# Redesigning a nanobody against CapF

The target was the capsular polysaccharide assembling protein CapF C-terminal domain-containing protein from Bacteroidota.

Target sequence: MKITPLDSFSRDDRGYISEYTHERTGQHLIVFSKAGAVRGGHYHKGLSPSKDPEITILLSGTCTFTWRLAGELDSQSAQVVAPARVEVPPGVWHALYADTDTSFIEMNSLDEHVADTFYEE

Starting nanobody, numbered sequentially: QVQLVESGGGLVQAGGSLRLSCAASGFISRVWRMEWYRQAPGKEREGVAAITRSGHGTRYADSVKGRFTISRDNAKNTVYLQMNSLKPEDTAVYYCNVENQLDLFDMDIYWGQGTQVTVSA

Co-folded model of the target and the binder:
Amino acid sequence: MKITPLDSFSRDDRGYISEYTHERTGQHLIVFSKAGAVRGGHYHKGLSPSKDPEITILLSGTCTFTWRLAGELDSQSAQVVAPARVEVPPGVWHALYADTDTSFIEMNSLDEHVADTFYEE
Amino acid sequence: QVQLVESGGGLVQAGGSLRLSCAASGFISRVWRMEWYRQAPGKEREGVAAITRSGHGTRYADSVKGRFTISRDNAKNTVYLQMNSLKPEDTAVYYCNVENQLDLFDMDIYWGQGTQVTVSA
């Protein structure tokens, strides 16, 4: 699990401009979450290359990211402030609580997500 | 939405036992997990025990292994924490927490109000 803030080369009262690395081709998900929404609650097995690791670019807002090895008791949490890159390895259960309205890109298609999403038993 | 009601807390002497209950009402999906957490004065909230929907996946904090047992009754949507051989360091507010998976993308997280456990020397 790796959280990397993205540097802004422009930041003022209008907002910010930052770059992220285009690492994957094809379709990506765009997700908007209202404050209070919780996304995730699952883990991936790396059956899709785009889930080894899962890459999320937080575009706007602030979320609380919670993760653990799937099936384990001990969870970790961190607040993530946009703009940021988040990497989730296979076998890591994770959830994103939107502290504010948030938007993010996830670097995988819907089909890749459906084919490689699992829940704790 | 889900409501959680904890009960069974109280004052007990060291070496004694208590049984906590957490009753869930409202919509419960077919994929959900319940945890007991505790928070002592001046300390961070810590995980105590977790149980999967099937009841076969249980986890315990090292500090309570062999003394505490988590169990569930799915017909009543109720989870229990049997606390034996209680020690003064077990004194805390005990919370139940439910992770209710809704679909491939979304979950809900619910917390109970807490129940006080006080273990006297």

All structures and shifts in binding described here were computed, and none was checked by experiment.

## p.Phe105Arg

The first mutant changed Phe105 in the nanobody's CDR3 loop, which rested against the target's helical Leu110 and His113 and shared a backbone hydrogen bond with target Gly40. It underperformed the starting baseline badly in silico. No reliable complex emerged, suggesting that a flexible, charged chain was a poor substitute for the ring.

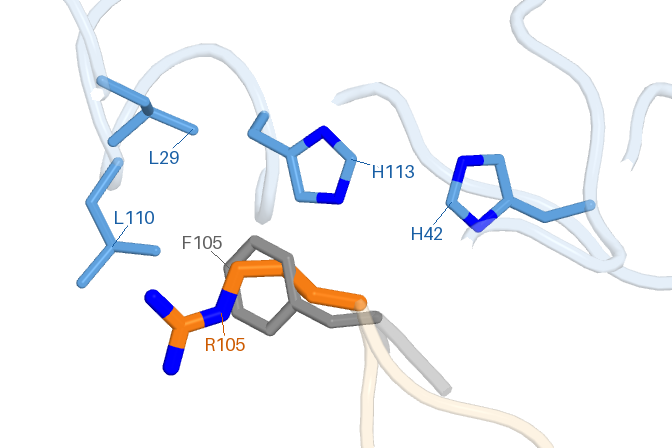
p.Phe105Arg, with the old side chain in gray, the new in orange, and target Leu29, His42, Leu110 and His113 in blue. Each close-up shows one of several predicted models, with close polar atoms joined by dashes; some don't hold up in repeat predictions, and the text doesn't count them.

## p.Phe105Gln

Neutral glutamine replaced the same ring beside target Leu110 and His113. The mutant came out far behind in the prediction, with no dependable placement. Loss of the hydrophobic ring therefore seemed a better explanation than charge alone.

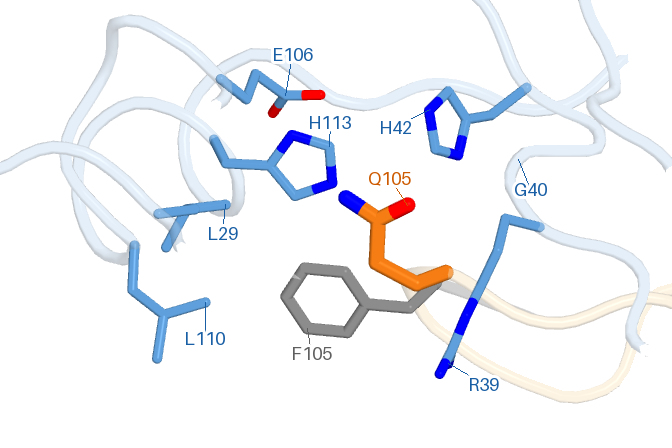
p.Phe105Gln near target Leu29, Gly40, Leu110 and His113.

## p.Leu104Gly

Glycine replaced CDR3 Leu104, whose side chain touched target Val114 and Thr117 while its backbone hydrogen-bonded to His42 and His113. This underperformed in silico. The binding mode was uncertain, perhaps because glycine removed packing and loosened the loop.

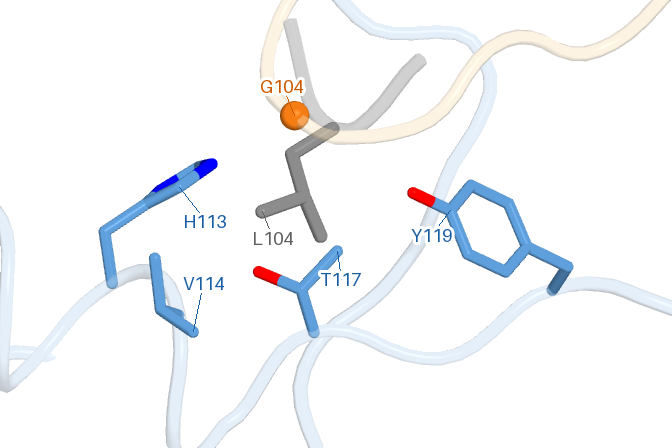
p.Leu104Gly beside target His113, Val114, Thr117 and Tyr119.

## p.Asp103Ile

CDR3 Asp103, which hydrogen-bonded to target Tyr119 through its backbone, became isoleucine. The prediction put the mutant behind and offered no trustworthy complex. Isoleucine has the same backbone groups, so the original contact did not explain the loss.

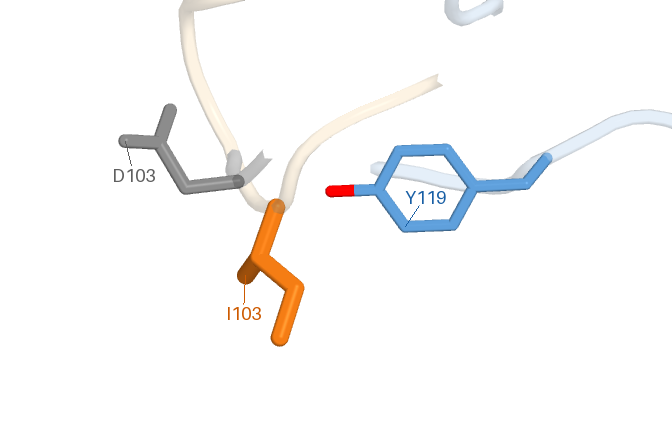
p.Asp103Ile with target Tyr119.

## p.Gln101Ile and p.Asp106Glu

Two CDR3 residues changed together. Isoleucine replaced Gln101, which hydrogen-bonded to the target's Gly40 backbone and touched Gly41 and Tyr119, and glutamate replaced Asp106, the salt-bridge partner of target Arg39. The pair underperformed in silico and could not be placed reliably. Either the lost amide or the longer acid could have been responsible.

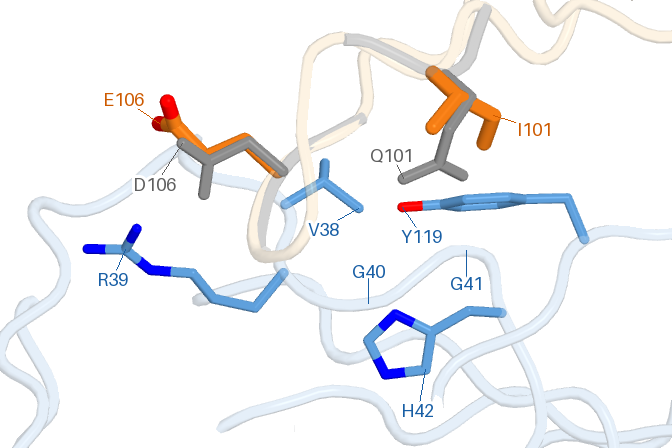
p.Gln101Ile and p.Asp106Glu with target Arg39, Gly40, Gly41 and Tyr119.

## p.Met107Val

Valine replaced CDR3 Met107, which lay against target Val38, Gly40, Gly41 and Trp93 and shared a backbone hydrogen bond with Val38. This mutant came out ahead in the prediction and became the baseline.

Val107 kept all these contacts except the one with Trp93. Elsewhere, nanobody Ile109 gained packing against target Tyr97, while nanobody Glu35 lost its salt bridge to target Arg68. Compact, beta-branched valine favors an extended backbone, which may have suited pairing with the target's strand at Val38.

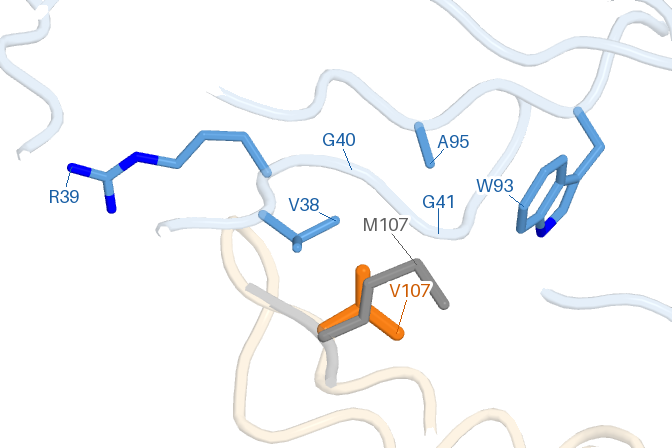
p.Met107Val among target Val38, Gly40, Gly41 and Trp93.

## p.Asp103Glu and p.Phe105Tyr

In the new baseline, nanobody Asp103 only grazed target Tyr119, while Phe105 nestled against target Leu29, Leu110 and His113. Changed to glutamate and tyrosine respectively, they gave a mutant that underperformed sharply in silico. No convincing complex formed. Tyrosine's hydroxyl may have fitted poorly among the leucines, but its effect could not be separated from that of the glutamate.

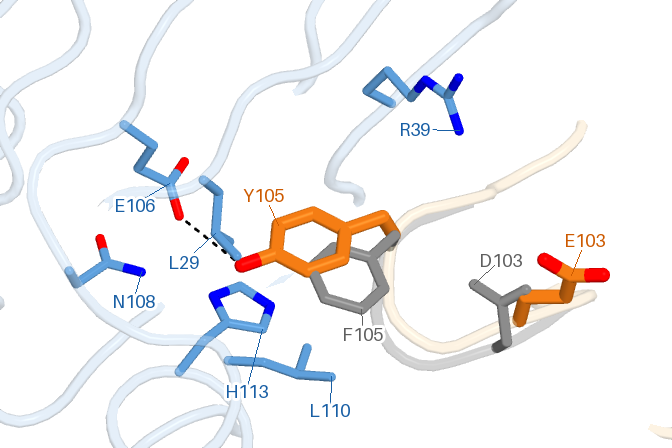
p.Phe105Tyr and p.Asp103Glu with target Leu29, Arg39, Leu110 and His113.

## p.Leu104Gly with Val107

Glycine again replaced nanobody Leu104, which still touched target Val114 and Thr117. The mutant fell far behind the baseline in the prediction. Its position on the target was unresolved, so Val107 apparently could not make up for the missing side chain.

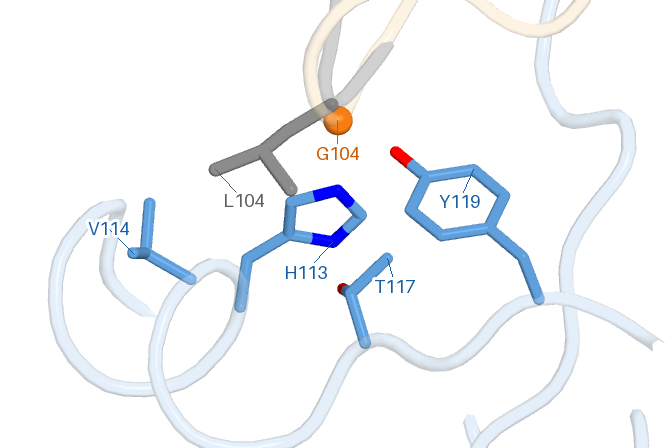
p.Leu104Gly near target His113, Val114, Thr117 and Tyr119.

## p.Phe105Asp

Aspartate took the place of the nanobody ring that met target Leu29, Leu110 and His113. In silico, it underperformed by a wide margin. There was no reliable structure to inspect, but a short acid would be costly to strip of water beside leucines.

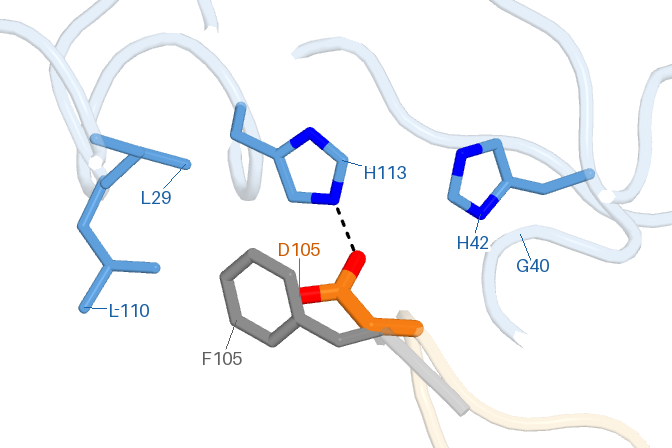
p.Phe105Asp with target Leu29, His42, Leu110 and His113.

## p.Phe105Ser

Nanobody Phe105 next became serine, facing the same target patch. This came out far behind in the prediction, without a well-defined binding mode. Serine was probably too small and polar to fill the ring's space.

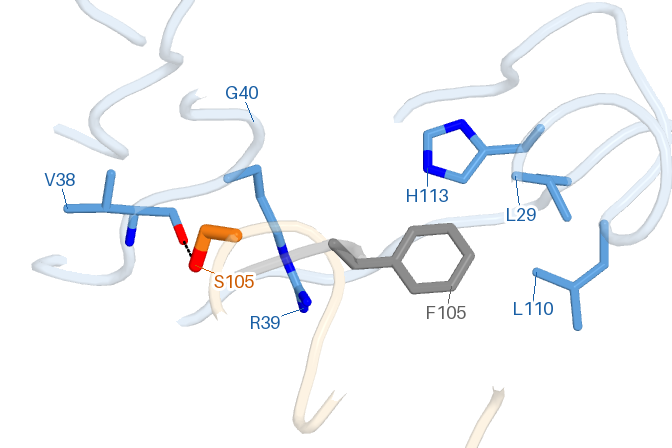
p.Phe105Ser beside target Leu29, Gly40, Leu110 and His113.

## p.Val107Phe

Phenylalanine replaced nanobody Val107, which sat against target Val38, Gly40 and Gly41. The mutant heavily underperformed in silico and had no credible placement. Since valine had also beaten methionine, bulk here may have interfered with the close approach of the two backbones.

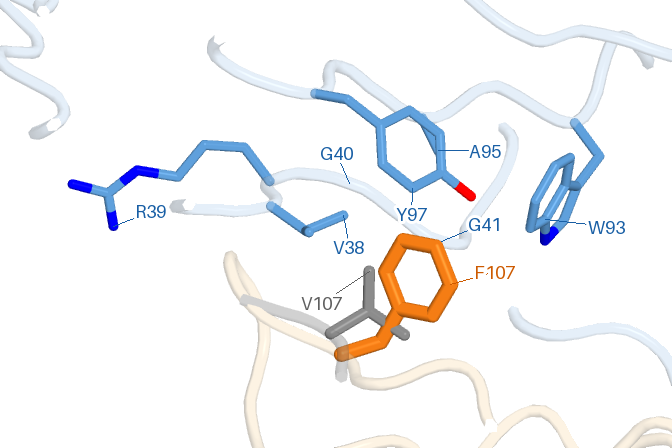
p.Val107Phe among target Val38, Gly40, Gly41, Trp93 and Tyr97.

## p.Leu104Asp

Aspartate replaced nanobody Leu104, next to target Val114 and Thr117. The mutant came out far ahead in the prediction, and Asp104 joined Val107 in the baseline.

Asp104 kept the backbone hydrogen bonds to target His42 and His113 and the packing against Thr117. It gave up Val114 but gained a hydrogen bond to Tyr119, and the salt bridge between nanobody Glu35 and target Arg68 returned. A carboxylate is a good acceptor for a tyrosine hydroxyl, so this site probably rewarded a polar partner more than hydrophobic packing.

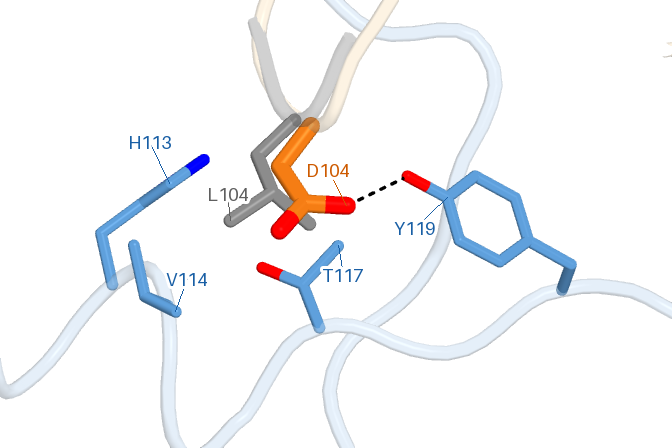
p.Leu104Asp with target His113, Val114, Thr117 and Tyr119.

## p.Asp106Asn

Nanobody Asp106, salt-bridged to target Arg39, became its neutral counterpart, asparagine. The prediction was about level with the baseline, which kept aspartate. Asn106 hydrogen-bonded to Arg39, suggesting that a polar contact was enough without the charge.

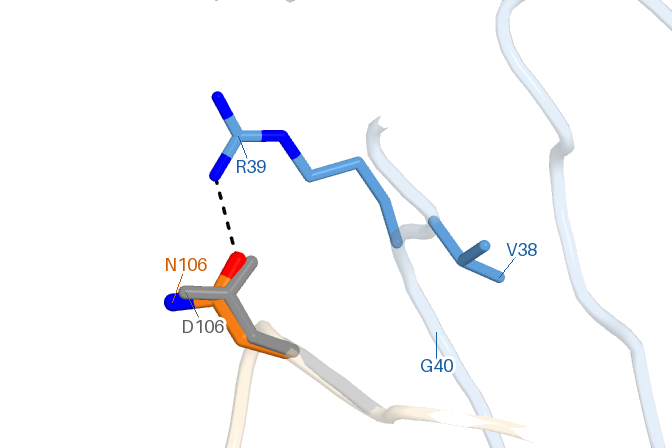
p.Asp106Asn beside target Val38, Arg39 and Gly40.

## p.Asp106Gly

Glycine removed the same side chain that paired with target Arg39. This mutant underperformed in silico. Gly106 only brushed target Val38, Arg39 and Gly40, so the cost likely came from losing the polar contact, adding flexibility, or both.

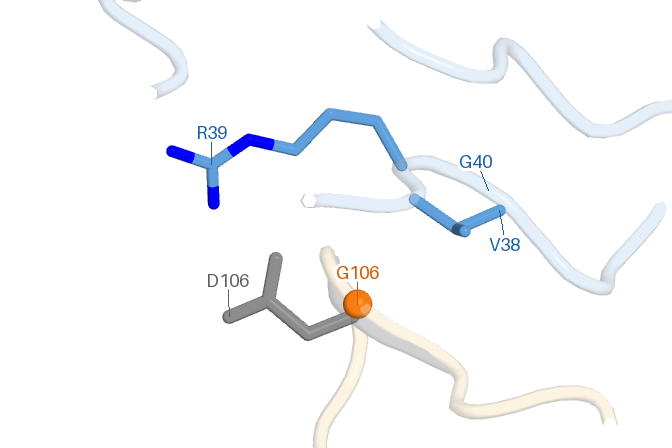
p.Asp106Gly with target Val38, Arg39 and Gly40.

## p.Glu99Gln

Glutamine replaced CDR3 Glu99, which formed a salt bridge with target Arg68, touched Trp93 and lay near the like-charged Glu120. The prediction placed this mutant far behind.

Gln99 still touched Trp93 and hydrogen-bonded to Arg68. Nanobody Gly57 gained a backbone hydrogen bond with target Glu121, while nanobody Asp104 lost its packing against target Thr117. Unlike at position 106, the charge seemed to matter, with attraction to Arg68 outweighing any repulsion from Glu120.

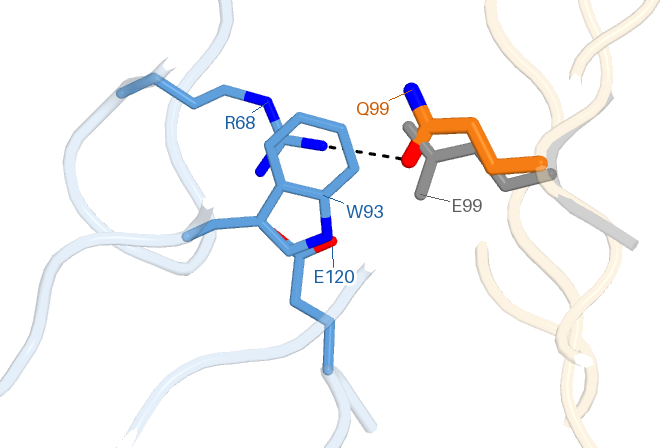
p.Glu99Gln with target Arg68, Trp93 and Glu120.

## p.Glu46Arg and p.Ala50Phe

Framework Glu46, which had no lasting target contact, became arginine, and CDR2 Ala50, which just reached target Leu73, became phenylalanine. Together they outperformed the baseline in silico, and both were carried forward.

Phe50 settled against target Gly71 and Leu73, while Arg46 only skimmed target Asp74. The backbone of nanobody Gly47 gained a hydrogen bond to Asp74, and nanobody Glu35 again lost its bridge to target Arg68. Better hydrophobic coverage and a more favorable charge near Asp74 were both plausible reasons, but neither change was tried alone.

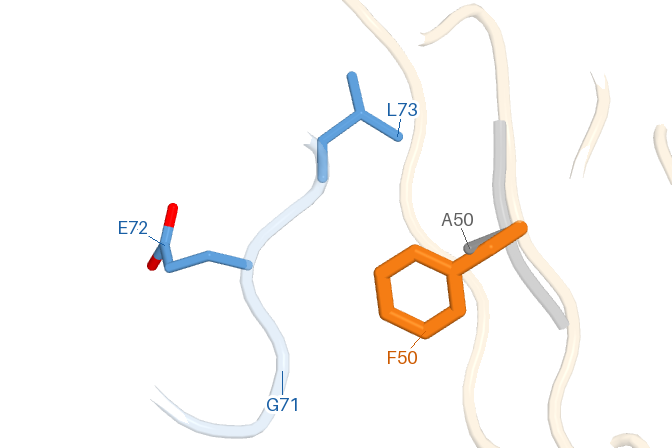
p.Ala50Phe beside target Gly71, Glu72 and Leu73.

## p.Phe50Ser and p.Asp104Gly

Serine replaced nanobody Phe50, which covered target Gly71 and Leu73, and glycine replaced Asp104, which engaged target His42, His113, Thr117 and Tyr119. The mutant came out far behind in the prediction, with no reliable complex. It may have weakened two separate patches, though each change's share was unclear.

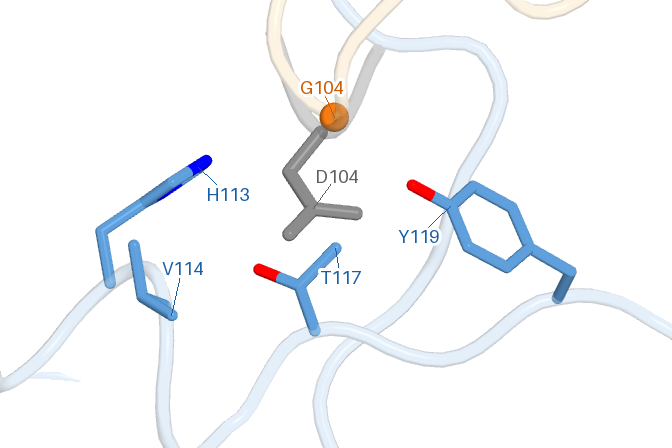
The p.Asp104Gly change with target His113, Val114, Thr117 and Tyr119.

## p.Asp104Gly

This mutant kept Phe50 and changed only nanobody Asp104, the partner of target Thr117 and Tyr119, to glycine. It strongly underperformed in silico.

Gly104 retained the backbone hydrogen bonds to target His42 and His113 but lost Thr117 and Tyr119. Nanobody Asp103 gained a backbone hydrogen bond to Tyr119, while Gln101 lost its packing against target Gly41. Backbone bonds alone were apparently insufficient, in keeping with the earlier glycine mutants at position 104.

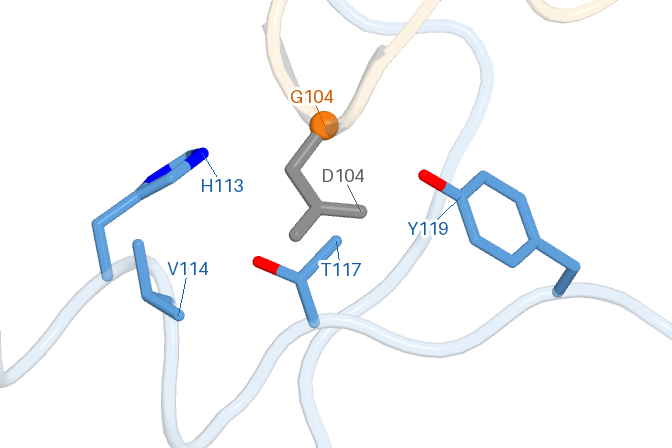
p.Asp104Gly near target His113, Val114, Thr117 and Tyr119.

## The resulting design

The best design combined p.Glu46Arg, p.Ala50Phe, p.Leu104Asp and p.Met107Val. It came out far ahead of the starting nanobody in the prediction, with a confidently modelled interface.

Final sequence: QVQLVESGGGLVQAGGSLRLSCAASGFISRVWRMEWYRQAPGKERRGVAFITRSGHGTRYADSVKGRFTISRDNAKNTVYLQMNSLKPEDTAVYYCNVENQLDDFDVDIYWGQGTQVTVSA

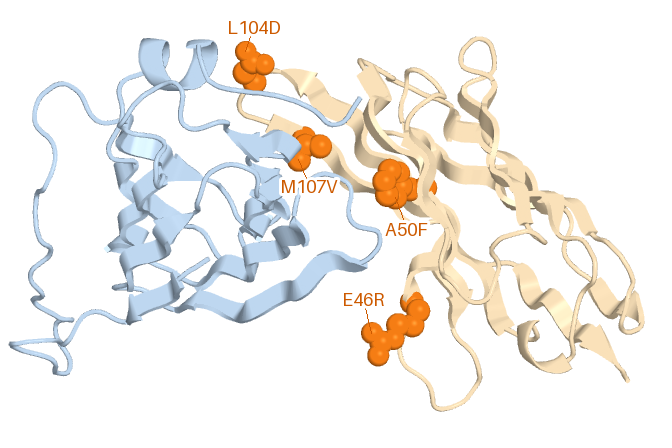
The final complex, with the target in pale blue, the nanobody in pale orange and the changed side chains as orange spheres.

## What this target wants from a binder

The predictions favored a CDR3 that hydrogen-bonded along the target's backbone at Val38 and Gly40, supported by well-matched side chains. These were phenylalanine at nanobody position 105 against target Leu110 and His113, aspartate at 104 for target Tyr119, and compact valine at 107. The target's arginines differed: Arg68 appeared to need a negative charge at nanobody position 99, whereas Arg39 accepted either aspartate or asparagine at 106. Outside CDR3, the predictions favored Arg46 and Phe50 as a pair, facing the target stretch from Gly71 to Asp74.

For predicted binding, the changes to avoid were polar or charged replacements for the ring at 105, glycine at 104 or 106, a bulky ring at 107, isoleucine at 103 and loss of the charge at 99.